Mutating a nanobody against ribosomal protein uS7

The surface this nanobody covers is a helical face with charged, aliphatic and aromatic side chains, together with an adjoining loop and the N-terminal segment. It belongs to a small ribosomal subunit protein uS7 domain-containing protein.

Target sequence: MEFVEEAFKIIEKKTKENPIKVFVKAIENAAPREEVVSIEYGGARYPKAVECAPQRRIDLALRYFVQGAYHSCFNKKKSFAESLAEEIINAYNLNKNSFAITKKLELERQADSAR

Starting nanobody: DVQLVESGGGVVQPGGSLRLSCVASGYTSGFALMGWYRQAPGKEREKVAHIGDDGTILYADSAKGRFTISRDESKNTVYLQMNSLRPEDTAAYYCRAISVRRLRGYWGQGTLVTVSS

In silico complex, binder last:
């Protein structure tokens, strides 16, 4: 909770919008709808696209936000809260500088290939 | 609740090795990151190494080439193999885990590492 409150203040200051609205939209944009799993058939393993359950979609989006923020602020003086705010804003705007947007697109491209 | 417990610290000669362990207990699903920080006497706590649940690993410049972080998800454990230890590595080493579901970071109590002749 500590870094989320700080991140929301930064989001509000930078976007001039309700940070909860920005956050919810960012999750919606970054949440993958499908992912690839390995299945075994006839002694061989094949990739298969499967639909993500709603809870998992949200969990993946949040996980990517945290990972992207961490990568962005590692070895830098920038705070984690600042990095998290930037990641969320970028995802809100569908900006490919968002780690989460990039990861979503990669997963969906892989799922498309495995159909 | 989540608890992080470090072990493996001790006193070692320069050039020696230590392996730190951090075991997470409680409701431990959903950690996006686990990792290690350190704090030398009179200094601010600094990042050492982190590992993501996707296997992505980052090292501080001071740790690159000497330290290796790894994770055993079946045991909810993260390790730090520290080789070629130097006196400036002397610090309290802390485990950190970041929960996705709680959007919260957790700290361990720390384990002491002393590198001296």
């Amino acid at each position: 909770m500590e870094f989320v409150e700080e991140a929301f203040k930064i989001i509000e200051k930078k976007t001039k919008e309700n940070p909860i609205k920005v956050f919810v939209k960012a999750i919606e944009n970054a949440a993958p709808r499908e992912e690839v799993v390995s299945i075994e058939y006839g002694g061989a393993r094949y990739p298969k696209a499967v639909e993500c359950a709603p809870q998992r979609r949200i969990d993946l989006a949040l996980r990517y936000f945290v990972q992207g923020a961490y990568h962005s602020c590692f070895n830098k003086k920038k705070s984690f809260a600042e990095s998290l705010a930037e990641e969320i804003i970028n995802a809100y705007n569908l900006n490919k500088n968002s780690f989460a947007i990039t990861k979503k697109l990669e997963l969906e491209r892989q799922a498309d290939s495995a159909r | 609740d989540v608890q992080l417990v470090e072990s493996g610290g001790g006193v070692v000669q320069p050039g020696g090795s230590l392996r730190l362990s951090c075991v997470a207990s409680g409701y431990t699903s959903g950690f996006a990151l686990m990792g290690w920080y350190r704090q030398a006497p009179g200094k601010e706590r600094e990042k050492v190494a982190h590992i993501g649940d996707d296997g992505t690993i980052l090292y501080a410049d001071s740790a690159k080439g000497r330290f290796t972080i790894s994770r055993d998800e079946s045991k909810n454990t993260v390790y730090l193999q520290m080789n070629s230890l130097r006196p400036e590595d002397t610090a309290a080493y802390y485990c950190r885990a970041i929960s996705v579901r709680r959007l919260r970071g957790y700290w361990g109590q720390g384990t002491l590492v002393t590198v001296s002749s």

Every structure and outcome here is computed, and none comes from a measurement. Residues are numbered sequentially along each chain, without an antibody scheme.

At the start, binder A32 and L33 in CDR1 lie against target V66. In CDR2, D53 forms a salt bridge with target R63, while H50 and L58 cover the target's aromatic patch of Y70, H71 and F74. CDR3 reaches target V4, D59, L62, R63 and V66. All mutations are in the binder, and each design is compared with the parent, meaning the best design so far.

1. A32→F with D53→N is predicted to bind worse. In the parent, A32 touches target V66, and D53 pairs with target R63 and hydrogen-bonds to Q67. Asparagine lacks the charge for that pairing, a plausible cost, but the mutant cannot be placed reliably and the two effects cannot be separated.

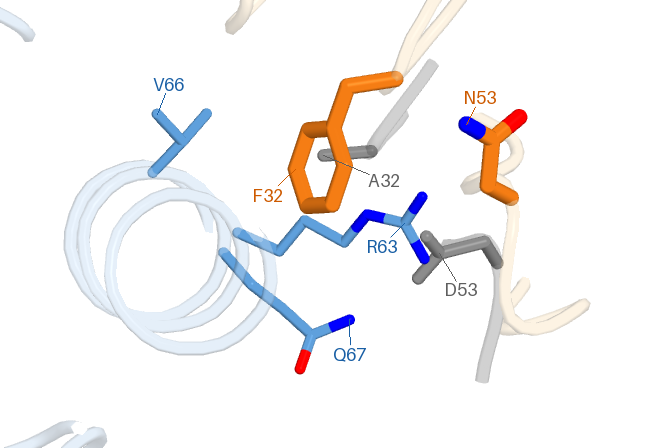
A32→F and D53→N near target R63, V66 and Q67, with old side chains gray, new ones orange and target residues blue. Dashes in these pictures mark polar contacts in a single prediction; a bond that most other predictions lack is treated as absent in the text.

2. L33→F is computed to be neutral, and the parent stays. Leucine lies against target V66 and Y70, whereas phenylalanine lies against Q67 and Y70. The ring appears to trade one neighbor for another.

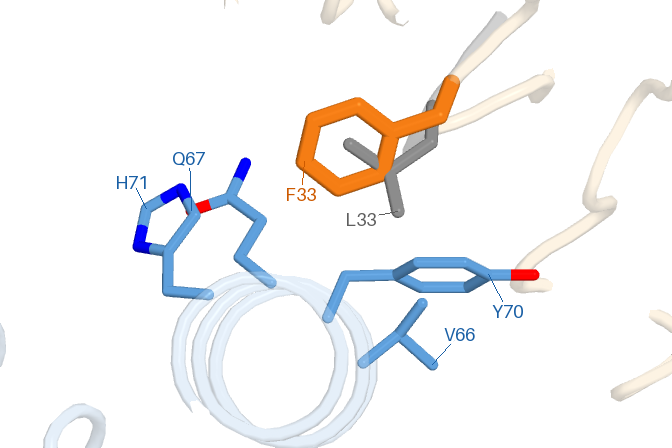
L33→F beside target V66, Q67, Y70 and H71.

3. A32→L with Y59→S gives a better predicted binder, which becomes the parent. Leucine reaches beyond target V66 to R63 and Q67, and binder V100 also meets V66. S59 loses the backbone hydrogen bond to target N75, binder D53 keeps only its salt bridge, and binder T56 leaves target H71. Fuller coverage of the helix may outweigh these losses, though neither mutation is tested alone.

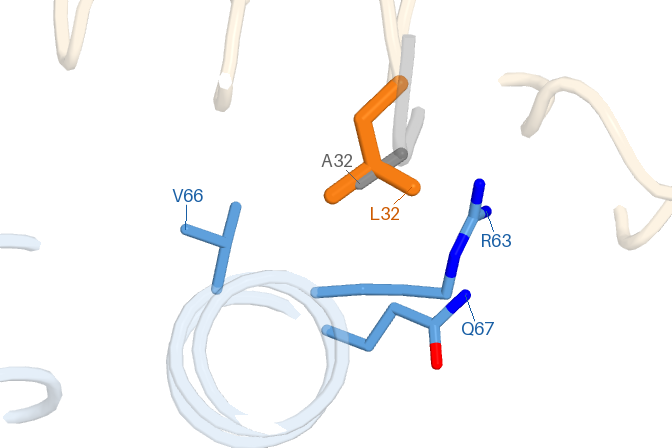
A32→L beside target R63, V66 and Q67.

4. L58→F is computed to be strongly unfavorable. Leucine rests on target H71 and F74, and the mutant has no dependable binding geometry. The larger, rigid ring may not fit among this parent's side chains, but there are no new contacts to confirm that.

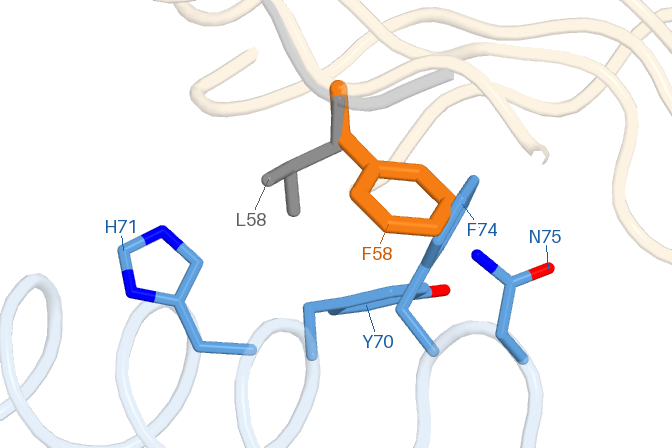
L58→F overlaid on the parent's pose, with target Y70, H71, F74 and N75.

5. Together, D53→Q, L58→F and G105→D are predicted to bind far worse. The design removes the charge that pairs with target R63 and puts an acid where glycine grazed target F3. Its placement is uncertain. Since L58→F is already costly alone in this parent, little can be inferred about the other two.

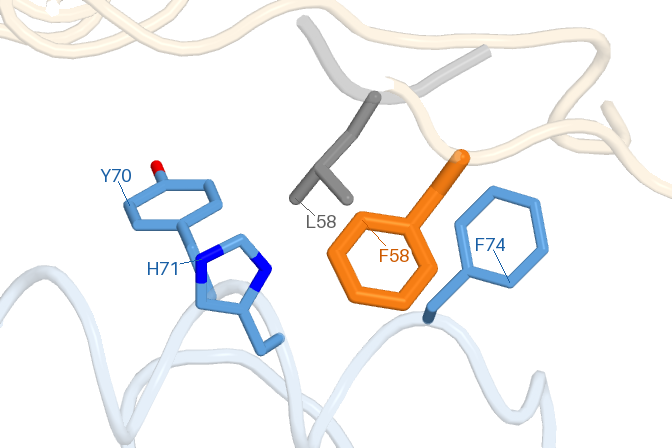
L58→F beside target Y70, H71 and F74.

6. V100→S with R104→M makes a poorer predicted binder. Valine covers target L62 and V66, a nonpolar patch that a small, polar serine should suit less well, while R104 only brushes target M1 and F3. No trustworthy model of the complex emerges, and either mutation could be responsible.

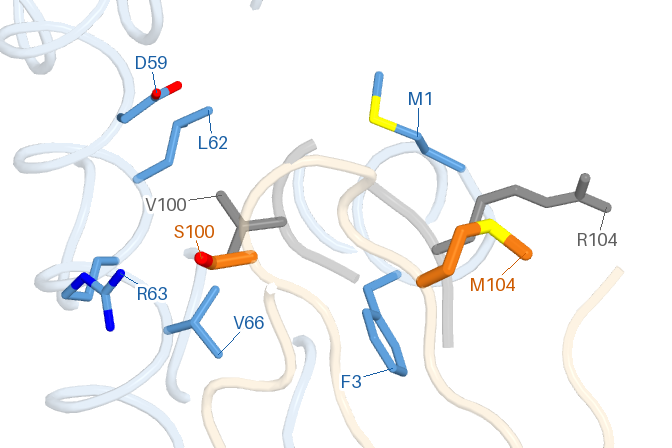
V100→S and R104→M with target M1, F3, L62 and V66.

7. The combination of L33→F, H50→M and L58→F is predicted to bind far better and is carried forward. F33 spans target V66, Q67 and Y70, where this parent's leucine touches only Y70. M50 keeps histidine's contacts with target Y70 and F74, and F58 adds target Y70 to H71 and F74. Binder D61 gains a hydrogen bond to target N75, although some packing elsewhere is lost. Earlier, L33→F alone was neutral and L58→F alone very costly, so context matters. Flexible methionine may make room for the ring at 58, but no design isolates that effect.

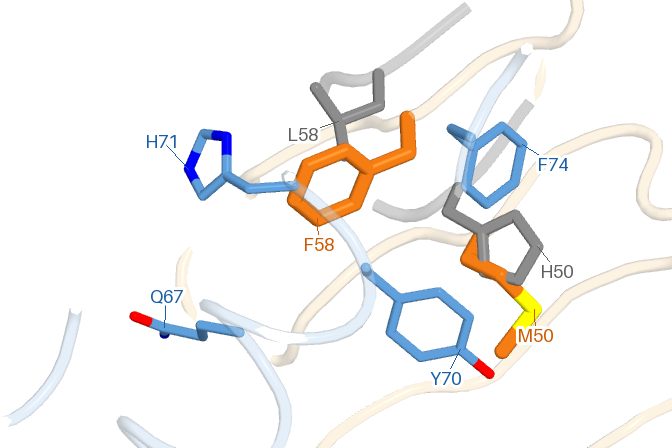
L58→F and H50→M beside target Q67, Y70, H71 and F74.

8. R96→L leaves predicted binding about the same and is not kept. A salt bridge with target E2 gives way to a glancing contact with target Y70, which also gains a hydrogen bond from binder Y37 and packing from binder I98. These changes may cancel out.

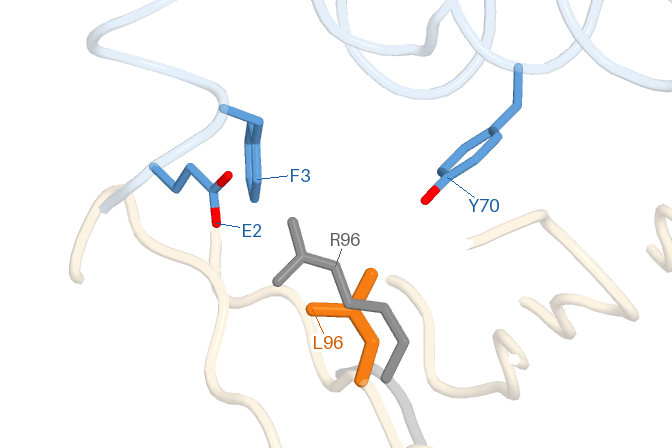
R96→L with target E2, F3 and Y70.

9. R104→S yields a much poorer predicted binder. Arginine only skims target M1 and F3, yet the serine mutant finds no convincing position on the target. The contacts do not explain so large an effect.

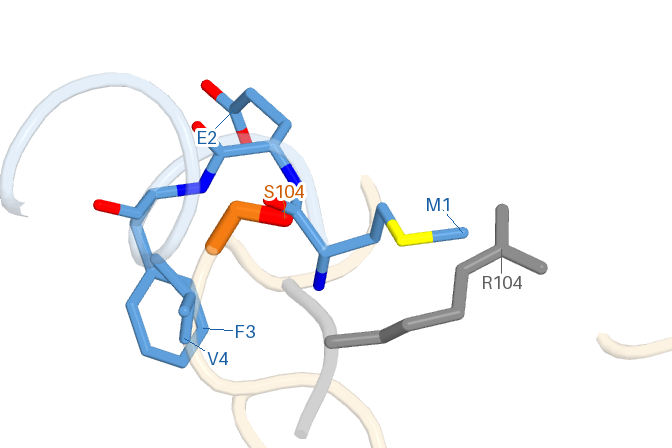
R104→S overlaid on the parent's pose, with target M1, E2, F3 and V4.

10. The set L32→A, M50→H and R101→L is computed to be highly unfavorable. It shortens the side chain lying on target R63 and V66, returns histidine beside target Y70 and F74, and removes a positive charge near target D59. The new contacts cannot be assigned. As in designs 4 and 5, binder H50 and F58 occur together, which suggests that they are incompatible.

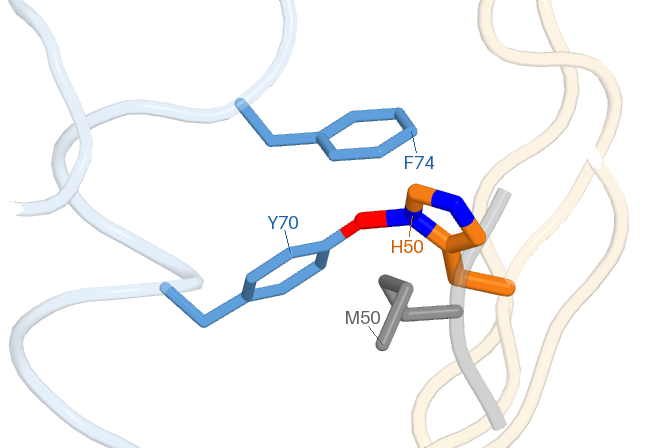
M50→H beside target Y70 and F74.

11. S59→Y with G105→D is computed to be favorable, giving a new parent. Binder residue 59 bonds to target N75 through its backbone both before and after. Where glycine sat loosely by the target's N-terminus, D105 makes a backbone-to-backbone hydrogen bond with M1 and leans on F3. Binder Y37 and R96 gain hydrogen bonds to target Y70, and R96 meets target F80. Replacing flexible glycine may steady CDR3, though the gain belongs to the pair.

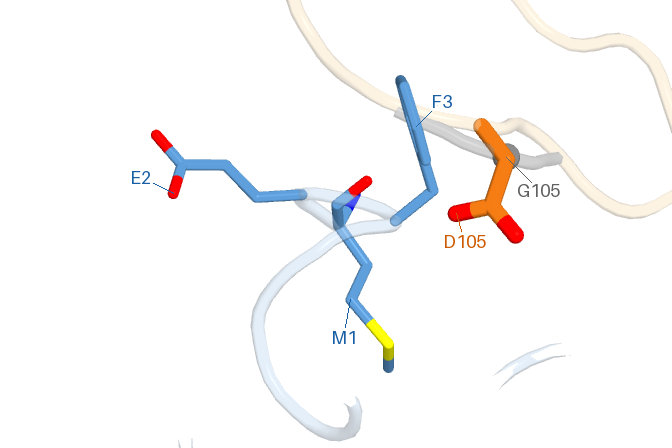
G105→D beside target M1, E2 and F3.

12. L32→F is predicted to bind better and is retained. Phenylalanine covers target R63 and V66 as leucine did, perhaps more fully with its broad face. Binder T56 now touches and hydrogen-bonds to target Q67, and binder K47 reaches target Y70, while binder L103 leaves target V4. The loss in design 1 may therefore reflect D53→N or the different surroundings.

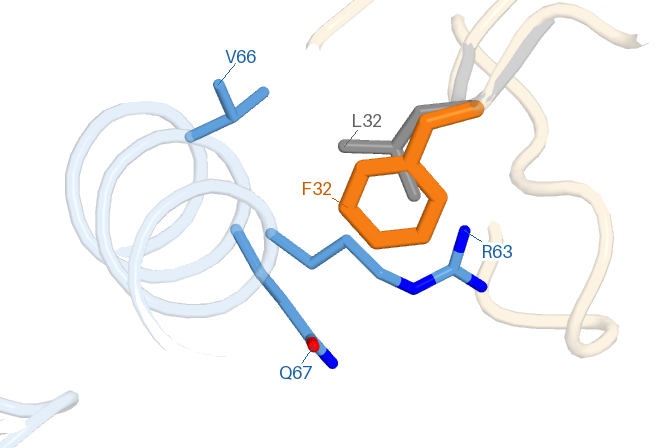
L32→F beside target R63, V66 and Q67.

13. With F33→Y and R101→Q, the nanobody is a poorer predicted binder. The ring at 33 keeps target V66 but shifts from Q67 to Y70, and binder T56 also stops packing against Q67. Binder residue 101 remains marginal to target D59. Either the added hydroxyl or the lost charge could matter.

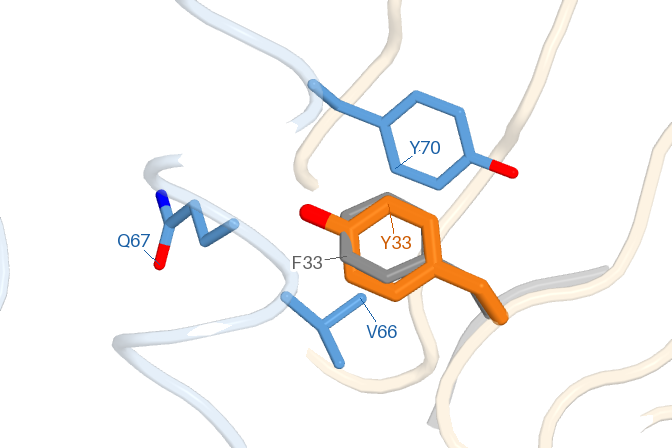
F33→Y beside target V66, Q67 and Y70.

14. L103→F makes little computed difference, so the parent stands. The ring adds target V4 and L84 to leucine's neighbors F3, F23 and L62. However, the backbone hydrogen bonds from binder 103 to target F3 and from binder D105 to target M1 disappear. Extra bulk seems to buy packing at the expense of backbone pairing.

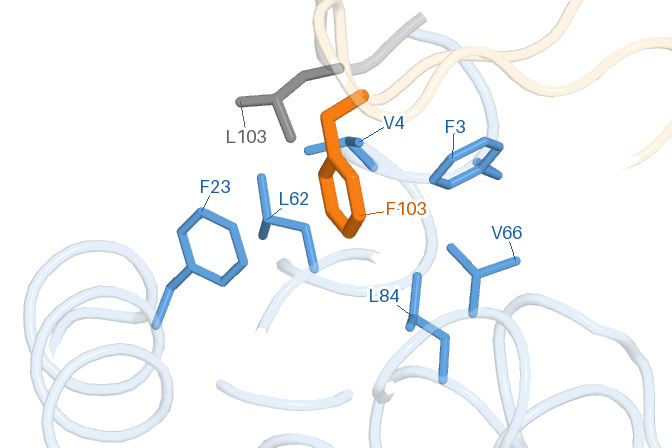
L103→F among target F3, V4, F23, L62, V66 and L84.

15. Combining Y59→S, S99→G and D105→E is computed to be very unfavorable. S59 retains the backbone bond to target N75, G99 loses a faint contact with target F3, and E105 stays on F3 but no longer bonds to target M1. Binder Y37 and K47 also let go of target Y70. A looser CDR3 is one possible cause, but the mutations are not tested separately.

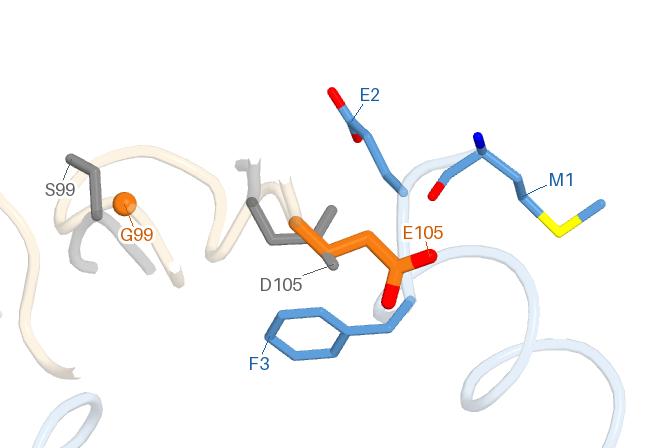
D105→E and S99→G with target M1, E2 and F3.

16. F58→Y is predicted to bind about as well as the parent and is not adopted. Tyrosine preserves the ring contacts with target Y70, H71 and F74 and adds a hydrogen bond to the backbone of target Q67, while binder T56 loses its packing there. A new hydrogen bond need not bring a net gain, since its partners must first shed water.

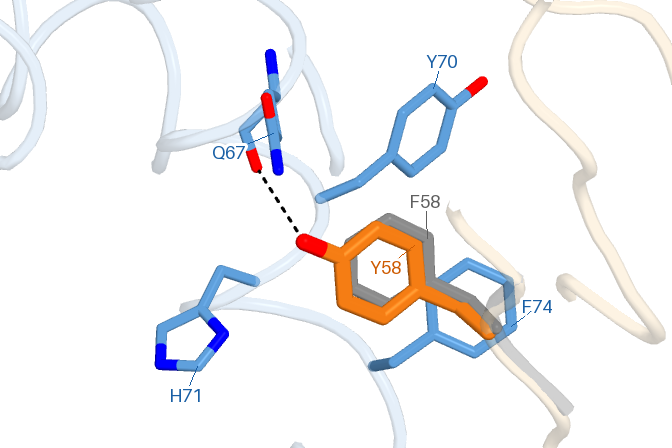
F58→Y beside target Q67, Y70, H71 and F74.

17. F32→E, L103→V and R104→V together produce a far poorer predicted binder. An acid replaces the ring on target R63 and V66, a shorter side chain replaces the leucine among target F3, F23 and L62, and the arginine on target M1 is gone. Any of these could hurt, and the modelled complex is too uncertain to say which.

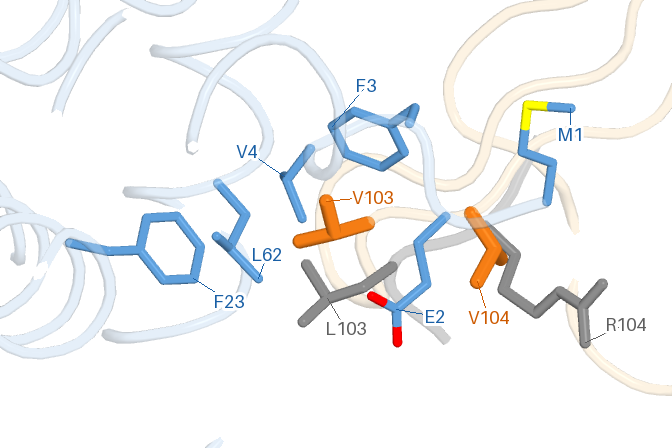
L103→V and R104→V overlaid on the parent's pose, with target M1, F3, F23 and L62.

18. F58→R is predicted to bind much worse. Arginine hydrogen-bonds to target H71 and still touches F74, but gives up the ring's packing on Y70 and H71. Binder K47 and M50 also lose packing on this patch. New hydrogen bonds, here and elsewhere, apparently cannot replace a close-fitting aromatic cluster.

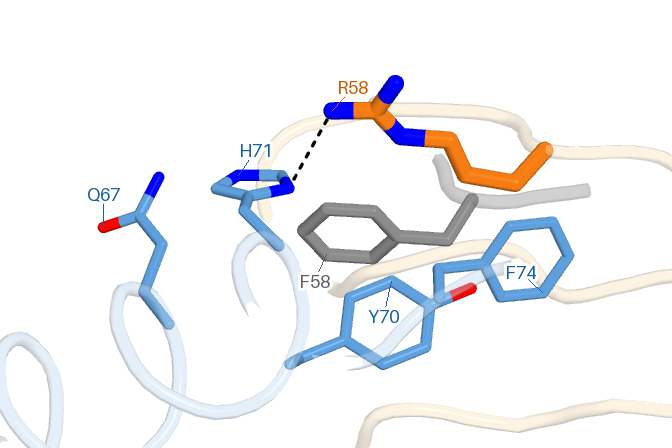
F58→R beside target Q67, Y70, H71 and F74.

The best design overall is design 12, a far better predicted binder than the start, with a confidently modelled interface. Its net mutations are A32→F, L33→F, H50→M, L58→F and G105→D.

Final nanobody: DVQLVESGGGVVQPGGSLRLSCVASGYTSGFFFMGWYRQAPGKEREKVAMIGDDGTIFYADSAKGRFTISRDESKNTVYLQMNSLRPEDTAAYYCRAISVRRLRDYWGQGTLVTVSS

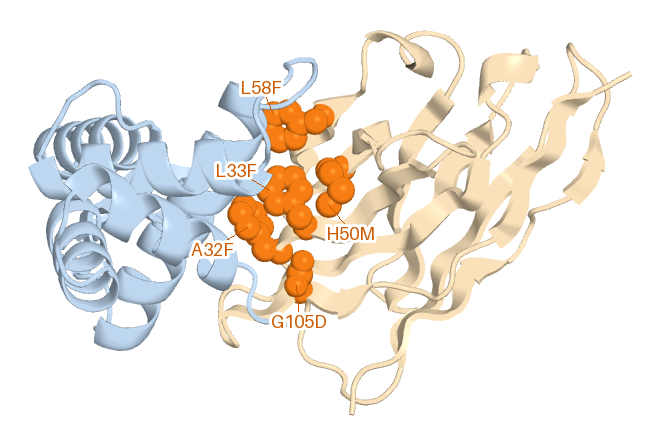
The final complex, with the target pale blue, the binder pale orange and side chains that differ from the start as orange spheres.

The predictions favor broad nonpolar coverage of the target's helical face. At binder 32, phenylalanine suits target R63 and V66 better than leucine. Binder F33 sits alongside on target V66 and Q67, although it gives no gain alone. The target's Y70, H71 and F74 favor phenylalanine or tyrosine at binder 58, in the company of M50 and F33. Arginine at 58 fares badly, as does every design that pairs F58 with H50.

Toward the target's N-terminus, the models favor hydrophobic side chains at binder 98, 100 and 103, with leucine or phenylalanine acceptable at 103. In the best design, binder L103 and D105 pair with the backbone of target F3 and M1. Binder R104 is worth keeping despite its sparse contacts, whereas R96 tolerates leucine.

Polar contacts border this core: binder D53 with target R63, T56 with target Q67, Y37 with target Y70, and Y59 and D61 with target N75. The predictions also caution against neutralizing binder D53, making V100 polar, or introducing G99 with E105, although that evidence comes only from combined mutations.